# Minibinder design review: a Fodinibius plasmid stabilization protein

The target is a plasmid stabilization protein from Fodinibius, possibly a single domain of it, and the binder is a 94-residue minibinder.

Target: MVIKWTINAQENIRSIRDYLEGEKVHQDTISEVIGDIINVPARLKEHPKSGRKLPELDQENFREIFHNKYRIIYFLPEETPEIIYILNVIHGRQNIQPFLSHIWQRFLN

Starting design: QNLRSPDTVDVFVDVDELGLKVGESKTAEADYFAEGFFGSAPLLVTATKTSEGEIDATLDPDQIRDGLSFKGATVRVTPVTSIESVSDLEDWLQ

Computed backbone of the complex, before any changes:
């Protein structure tokens, strides 16, 4: 079981860092927040379906977990996945429409 | 047999595993998505790093997977990587 991050998810993390810097958050706190976001998905290796279905979609394979107020949106390509894809990391108050990645829009029915 | 012919195929290319230099090409197995599902087996692709941060891919169109023919399909690349630590992230966010 491996976790792979899309370029969109990587850019989301960069945006979170930039936002926190703009809000004058201490660098040590920023590093802790970002480090936690990277490490929290590791629990999905043991329990890939532990996140809930993404409420914006009616699709079993698109799921999310929360850390603080961040939504870590992930995709399970099959029932017993060997790979978990992290599609996006967004603030929970943000509208998902601007963060829809080119790839997971194609999974929509 | 009735093969389906998707217009597009998305392939997931792990940029860390390949370690390409600009202008370099390597063959790799890549997970793929087409016709509303992930393939049950990877496609063999040729990935080329065209510039810093940019990967293109081609595939032998005669490959058949999951009842699909990829003749005429547009190949789209989704670059992926593993981020296991803050050190990995700092390298990546440069």
């Amino acid at each position: 079981m491996v976790i792979k991050w899309t370029i969109n998810a990587q850019e989301n993390i960069r945006s979170i860092r930039d936002y926190l810097e703009g809000e004058k958050v201490h660098q040590d706190t920023i590093s802790e927040v970002i480090g936690d976001i990277i490490n929290v998905p590791a629990r999905l290796k043991e329990h890939p379906k532990s996140g809930r279905k993404l409420p914006e979609l009616d699709q079993e394979n698109f799921r999310e977990i929360f850390h603080n107020k961040y939504r870590i949106i992930y995709f399970l390509p099959e029932e017993t996945p060997e790979i978990i894809y992290i599609l996006n990391v967004i603030h929970g108050r943000q509208n998902i429409q601007p963060f829809l990645s080119h790839i997971w829009q194609r999974f929509l029915n | 047999q009735n093969l389906r012919s998707p217009d597009t195929v998305d392939v997931f290319v792990d940029v860390d595993e390949l370690g390409l230099k600009v202008g370099e090409s390597k063959t790799a197995e890549a997970d793929y998505f087409a016709e509303g599902f992930f393939g049950s087996a990877p496609l063999l692709v040729t990935a080329t790093k065209t510039s810093e941060g940019e990967i293109d891919a081609t595939l032998d169109p005669d490959q058949i997977r999951d009842g699909l023919s990829f003749k005429g399909a547009t190949v789209r690349v989704t670059p992926v990587t593993s981020i296991e630590s803050v050190s990995d992230l700092e390298d990546w966010l440069q």

All structures and binding effects here are computed by a prediction model, not measured.

In the starting design, binder strand 5 pairs with the target's N-terminal strand, with backbone hydrogen bonds from Pro79 to target Ile7 and from Thr81 to target Trp5. On binder strand 1, Phe12 rests against target Tyr85 and Ile103, while Asp10 and Asp14 form salt bridges with target Arg106 and Lys4. Binder helix 1 lays Leu89, Trp92 and Leu93 against the target's helices.

## Strands 1 and 5 and nearby loops

Per the model, D10R+D14A probably impairs recognition of the target. Both strand 1 acids that form those salt bridges are gone, and the complex can no longer be placed reliably. An arginine facing target Arg106 could add repulsion, though the two edits cannot be separated here. The start remains the working design.

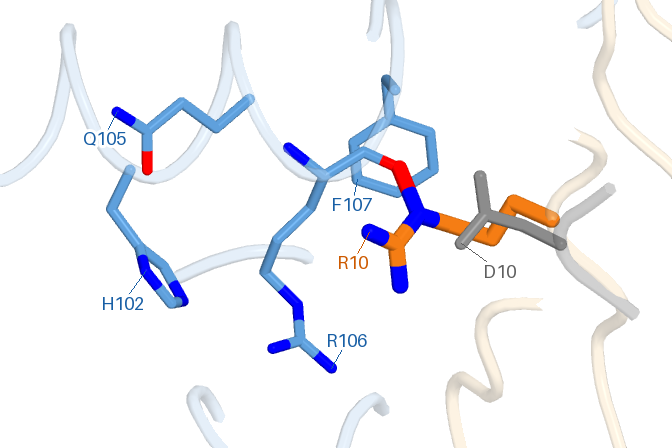
D10R near target His102, Arg106 and Phe107, with the old side chain in gray, the new one in orange and target residues in blue. Only one of the repeated predictions is pictured each time, with dashes for its possible hydrogen bonds; the text counts only contacts that most of the models share.

V80N falls below the working design in predicted binding and is dropped. Binder Val80, on strand 5, nestles among target Lys4, Trp5, Thr6 and Tyr85, whereas asparagine yields no dependable binding mode. A polar amide probably suits this enclosed spot less well than a branched, nonpolar side chain.

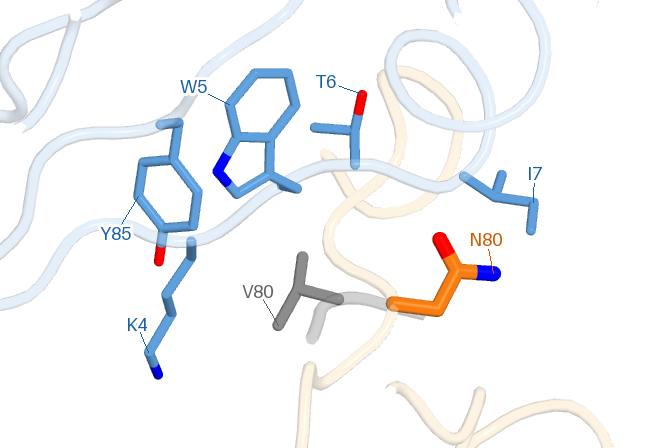
V80N with target Lys4, Trp5, Thr6, Ile7 and Tyr85.

For T81V, the model predicts improved binding. This strand 5 position keeps its backbone bond to target Trp5, and the side chain now leans on that tryptophan instead of target Gln10. Replacing a hydroxyl with a methyl plausibly helps it fit there. Binder Val86 also reaches target Ile34, and binder Leu89 gains a backbone hydrogen bond with target Arg14. T81V joins the working design.

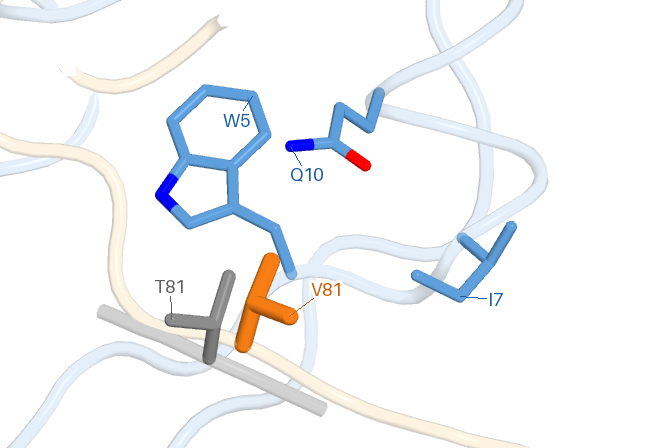
T81V beside target Trp5, Ile7 and Gln10.

With E35P+P79Q, the predicted call is enhanced binding. Binder loop residue Glu35 has no lasting contact, but proline touches target Arg106 and Asn109. On strand 5, Gln79 keeps the proline's contacts with target Ile7. The binder shifts, gaining a salt bridge from its Glu17 to target Lys4, while its Leu89 trades target Ile13 for Ile34. Neither edit can be credited alone, and both carry forward.

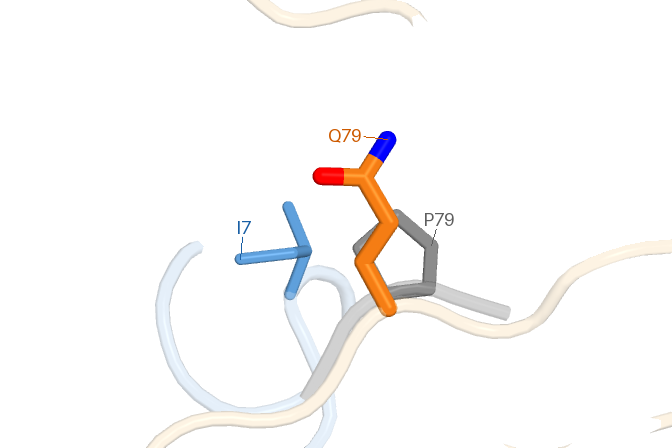
P79Q next to target Ile7.

F12H against the working design is a large predicted loss. Binder Phe12, on strand 1, now lies against target Phe75 and Tyr85, and with histidine the model finds no convincing complex. The smaller, more polar ring seems a poor match for this aromatic patch, so phenylalanine stays.

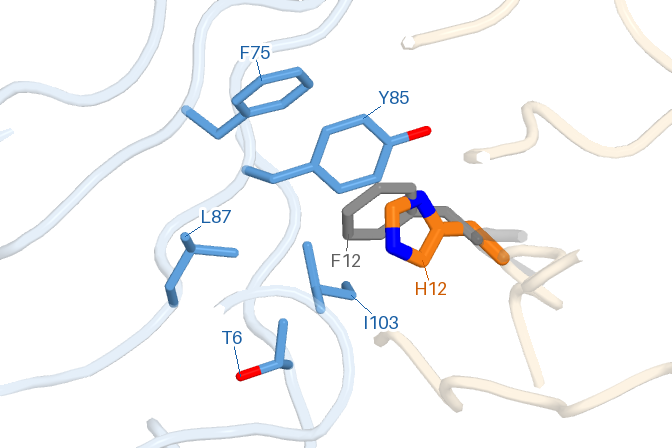
F12H among target Phe75, Tyr85, Leu87 and Ile103.

According to the model, P35D+V81T probably impairs recognition severely. In the binder loop, Asp35 loses the proline's contact with target Arg106 and only grazes Asn109. Thr81 keeps the backbone bond to target Trp5 but loses the side-chain contact. This agrees with the earlier preference for valine over threonine, although either edit could account for much of the drop. Neither is kept.

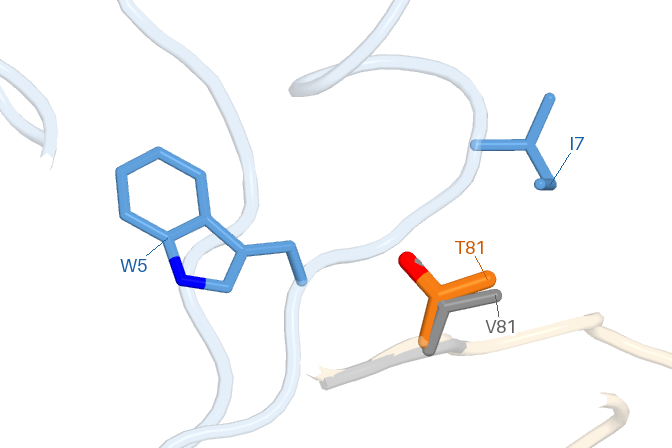
V81T alongside target Trp5 and Ile7.

## Helix 1 and the central strands

V86E comes out level with the working design in predicted binding. Binder Val86, in helix 1, has no persistent contact at this stage, while glutamate reaches target Gly35 and hydrogen-bonds to Asn39. Binder Phe33 and Pro35 each lose a contact, which may offset the gain. Valine stays.

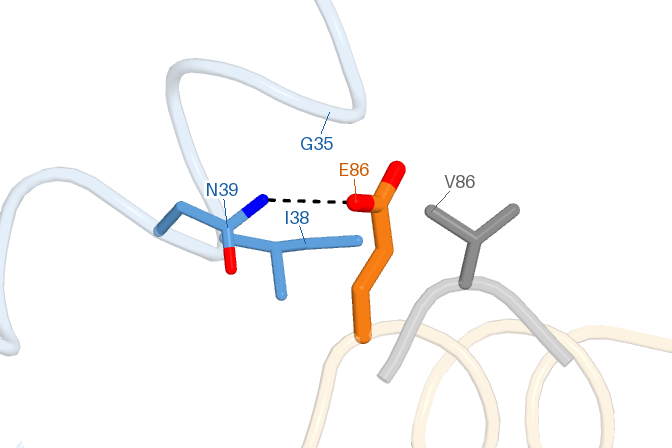
V86E facing target Gly35, Ile38 and Asn39.

The model's output for L89F is essentially unaltered binding. Binder Leu89, in helix 1, touches target Ile34 and Ile38, and phenylalanine adds Ile13 and Arg14. Binder Trp92 and Leu93 both lose target Ile13, so the larger ring appears mainly to take over its neighbours' packing. It is not adopted.

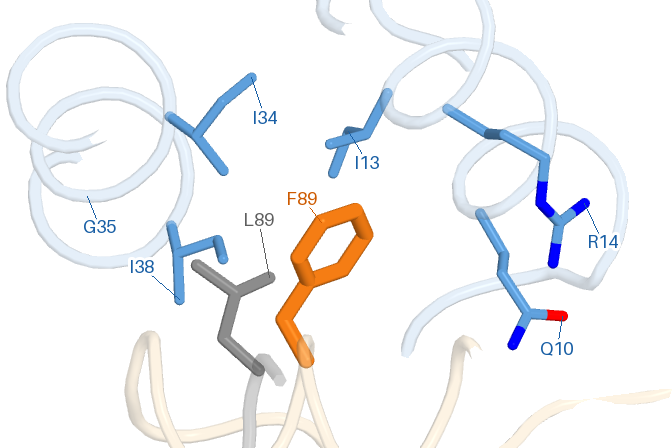
L89F against target Ile13, Arg14, Ile34 and Ile38.

For F12H+E84D, the prediction is sharply reduced binding. Binder Glu84 is a loop residue with no regular target contact, while Phe12 covers target Phe75 and Tyr85. The variant has no trustworthy placement and is dropped. F12H alone behaves the same way, so histidine is enough to explain the loss.

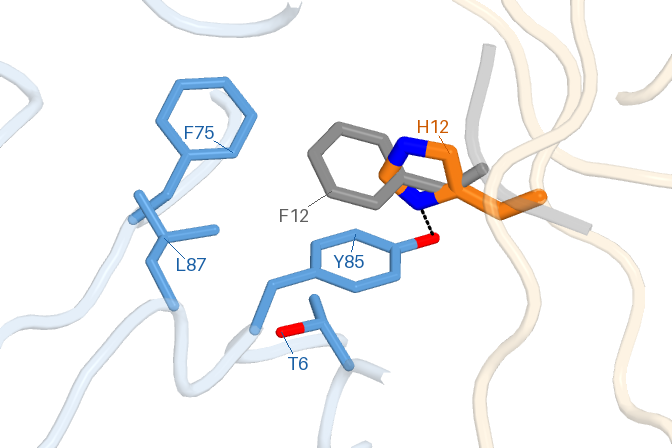
F12H with target Thr6, Phe75, Tyr85 and Leu87.

V81N against the working design is a predicted tie. Asparagine keeps the strand's backbone bond to target Trp5 and exchanges valine's contact with that residue for a hydrogen bond to target Gln10. The position therefore need not be hydrophobic, and a well-placed polar contact can apparently substitute. Valine is retained.

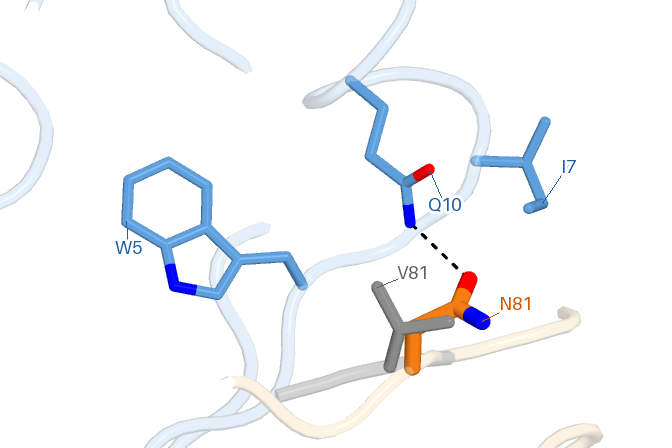
V81N near target Trp5, Ile7 and Gln10.

Per the model, Q79N+V80A probably impairs recognition greatly. The binder shifts and the strand pairing slips, with residue 79 bonding to the backbone of target Trp5 instead of Ile7. Ala80 merely brushes target Trp5 and Gln10, having lost valine's broad contact. Valine may help hold the strands in register, but the edits are not separated here, and both are discarded.

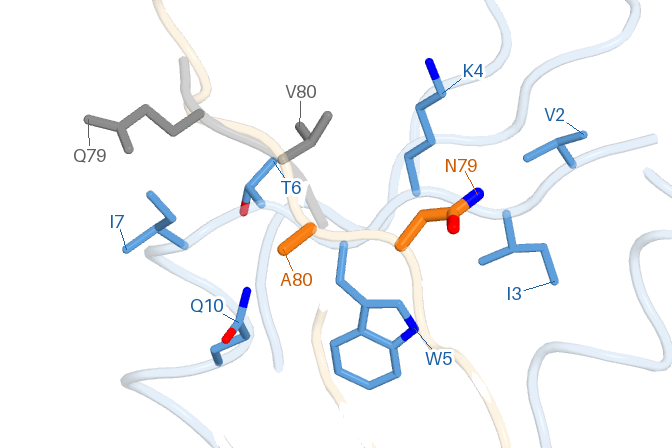
Q79N+V80A along target Val2 to Ile7, with Gln10 also drawn.

## The periphery and the edges of the contact

D7E ranks above the working design in predicted binding. Neither acid at this binder loop position makes a sustained target contact. Elsewhere, binder Phe38 gains target Glu79, binder Asp31 nears the like-charged target Glu78, and binder Phe33, Pro35 and Gln79 each lose a contact. These changes do not explain the gain. D7E enters the working design.

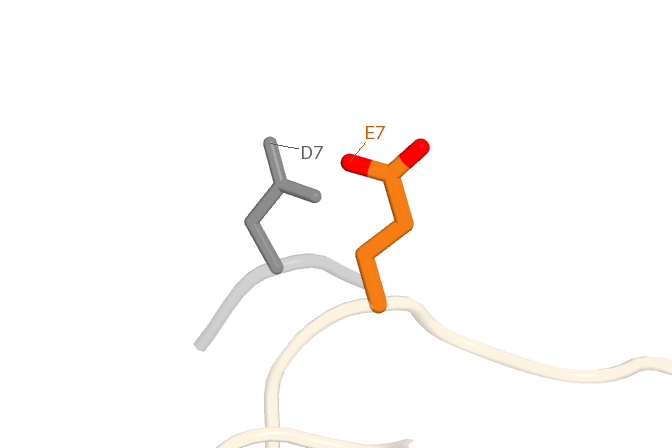
D7E, with no target residue close enough to draw.

For T74E, the model reports impaired binding. This strand 5 position has no consistent target contact as threonine or glutamate, so the contacts offer no explanation. Threonine generally favors strands, which could matter to the binder's own fold. It stays.

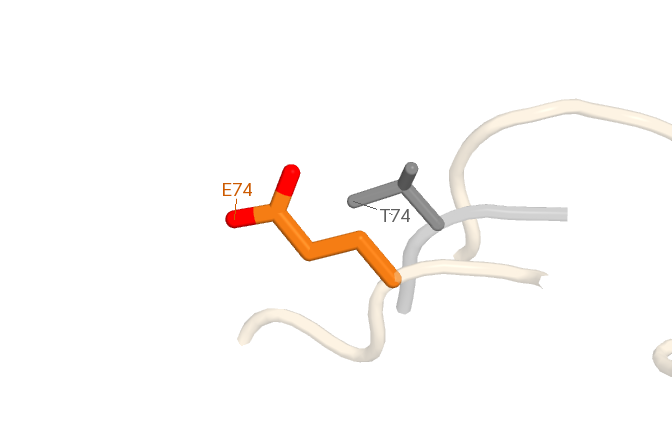
T74E, with no target residue within drawing range.

The predicted call on T78Q+V86E is no appreciable change in binding. Binder Thr78, on strand 5, touches target Thr6 and Ile103 and hydrogen-bonds to His102, whereas glutamine only skims Thr6 and Asn8. Position 86 stays marginal, and this time glutamate makes no hydrogen bond to target Asn39. The salt bridge from binder Asp10 to target Arg106 also disappears without evident cost. Neither edit is kept.

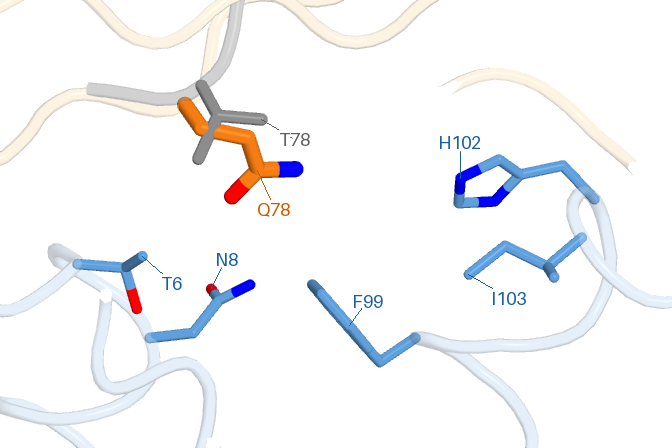
T78Q with target Thr6, Asn8, His102 and Ile103.

P42R+S87E against the working design is a tie in the model. Binder loop residue 42 goes from no stable contact to a salt bridge with target Glu82, while position 87 in helix 1 stays clear of the target. A peripheral ion pair may gain little because it competes with water. The pair is left out.

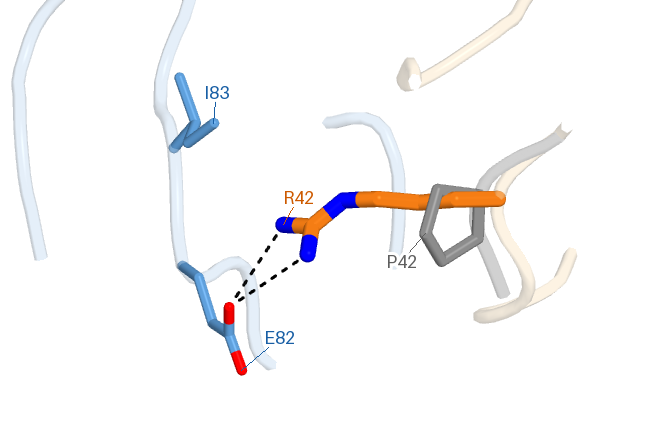
P42R near target Glu82 and Ile83.

Per the model, P6V+T78Q probably leaves recognition intact. Binder loop position 6 stays out of contact, and Gln78 again gives up threonine's packing and its hydrogen bond to target His102. Binder Thr8 and Gln79 pick up contacts while others lapse. Two paired ties suggest that Thr78 is replaceable, but the working design is unchanged.

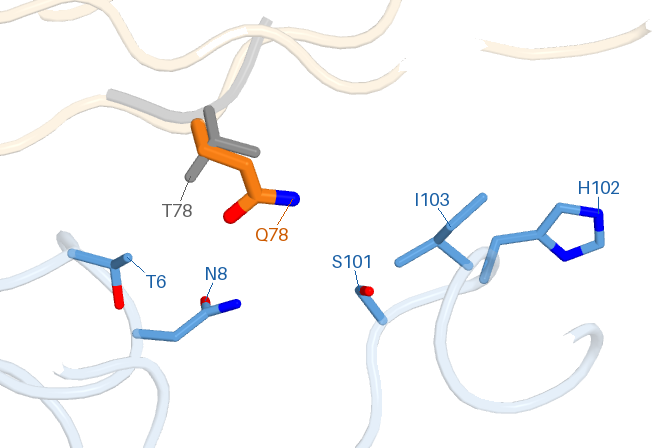
T78Q beside target Asn8, Ser101, His102 and Ile103.

E84S sits level with the working design in predicted binding. Neither side chain in this binder loop engages the target steadily, and target Arg106 simply exchanges packing with binder Arg76 for Pro35. The charge here appears unimportant, and the edit is not carried forward.

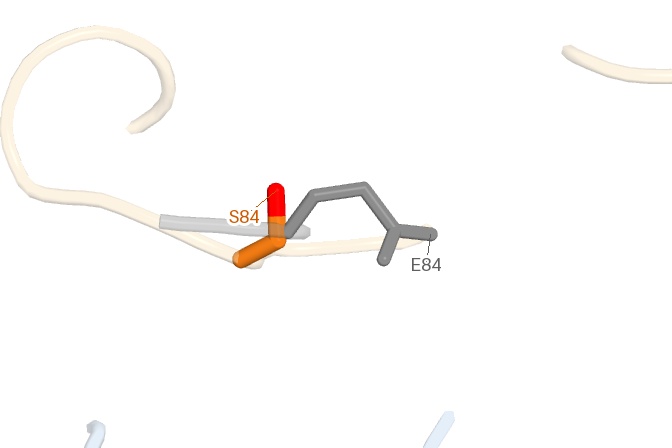
E84S, with no target residue near enough to show.

## The Lys4 contact and the helical face

The model's result for D14N is weaker binding. Binder Asp14, on strand 1, lies against target Lys4 and forms a salt bridge with it, while asparagine makes only slight contact. The two side chains are similar in size, which points to the lost charge as the cause. Aspartate stays.

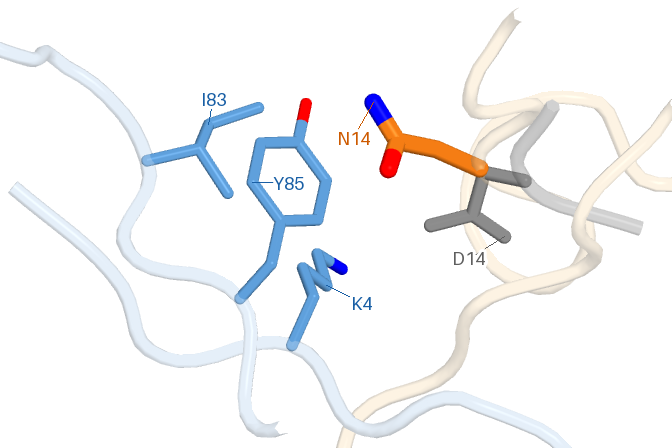
D14N with target Lys4, Ile83 and Tyr85.

For L89M, the prediction is little change in binding. Methionine in binder helix 1 keeps leucine's contacts with target Ile34 and Ile38 and adds Ile13, while a few contacts elsewhere come and go. As with phenylalanine, this nonpolar surface seems to accept another hydrophobic shape without rewarding it. Leucine is retained.

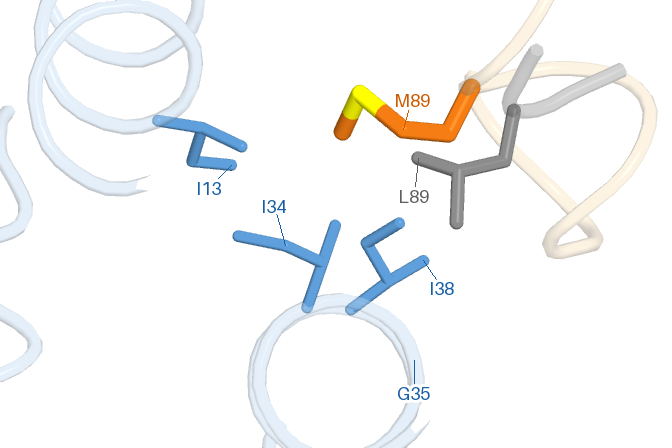
L89M against target Ile13, Ile34, Gly35 and Ile38.

## What the target asks of a binder

The best design carries D7E+E35P+P79Q+T81V. Its predicted binding is far better than the start's, and its interface is modelled with confidence.

Final design: QNLRSPETVDVFVDVDELGLKVGESKTAEADYFAPGFFGSAPLLVTATKTSEGEIDATLDPDQIRDGLSFKGATVRVTQVVSIESVSDLEDWLQ

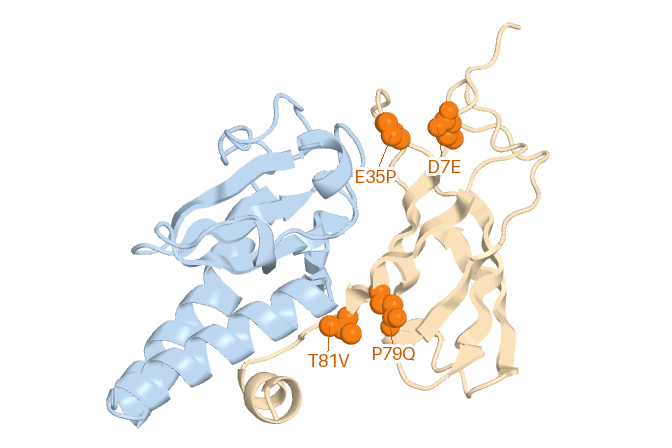
The whole final complex, with the target in pale blue, the binder in pale orange and side chains that differ from the start as orange spheres.

The predictions favor a binder strand paired in register with target Trp5 and Ile7, with a branched, nonpolar valine at binder position 80. Position 81 does well with valine against target Trp5 or asparagine bonded to target Gln10, and less well with threonine. They also favor phenylalanine at binder position 12 over target Phe75 and Tyr85, and an acid at 14 facing target Lys4.

On the helical face, leucine, phenylalanine and methionine at binder position 89 all cover target Ile34 and Ile38 with similar predicted results. Pro35 and Gln79 are favored as a pair, and Glu7 and Thr74 are favored for reasons the contacts do not reveal. Binder positions 78, 84 and 86 look tolerant of the changes tried.

The model argues against histidine at 12, asparagine at 80, removing the charge at 14, and the pairs D10R+D14A, P35D+V81T and Q79N+V80A. Extra polar contacts at the rim bring no predicted gain in these designs.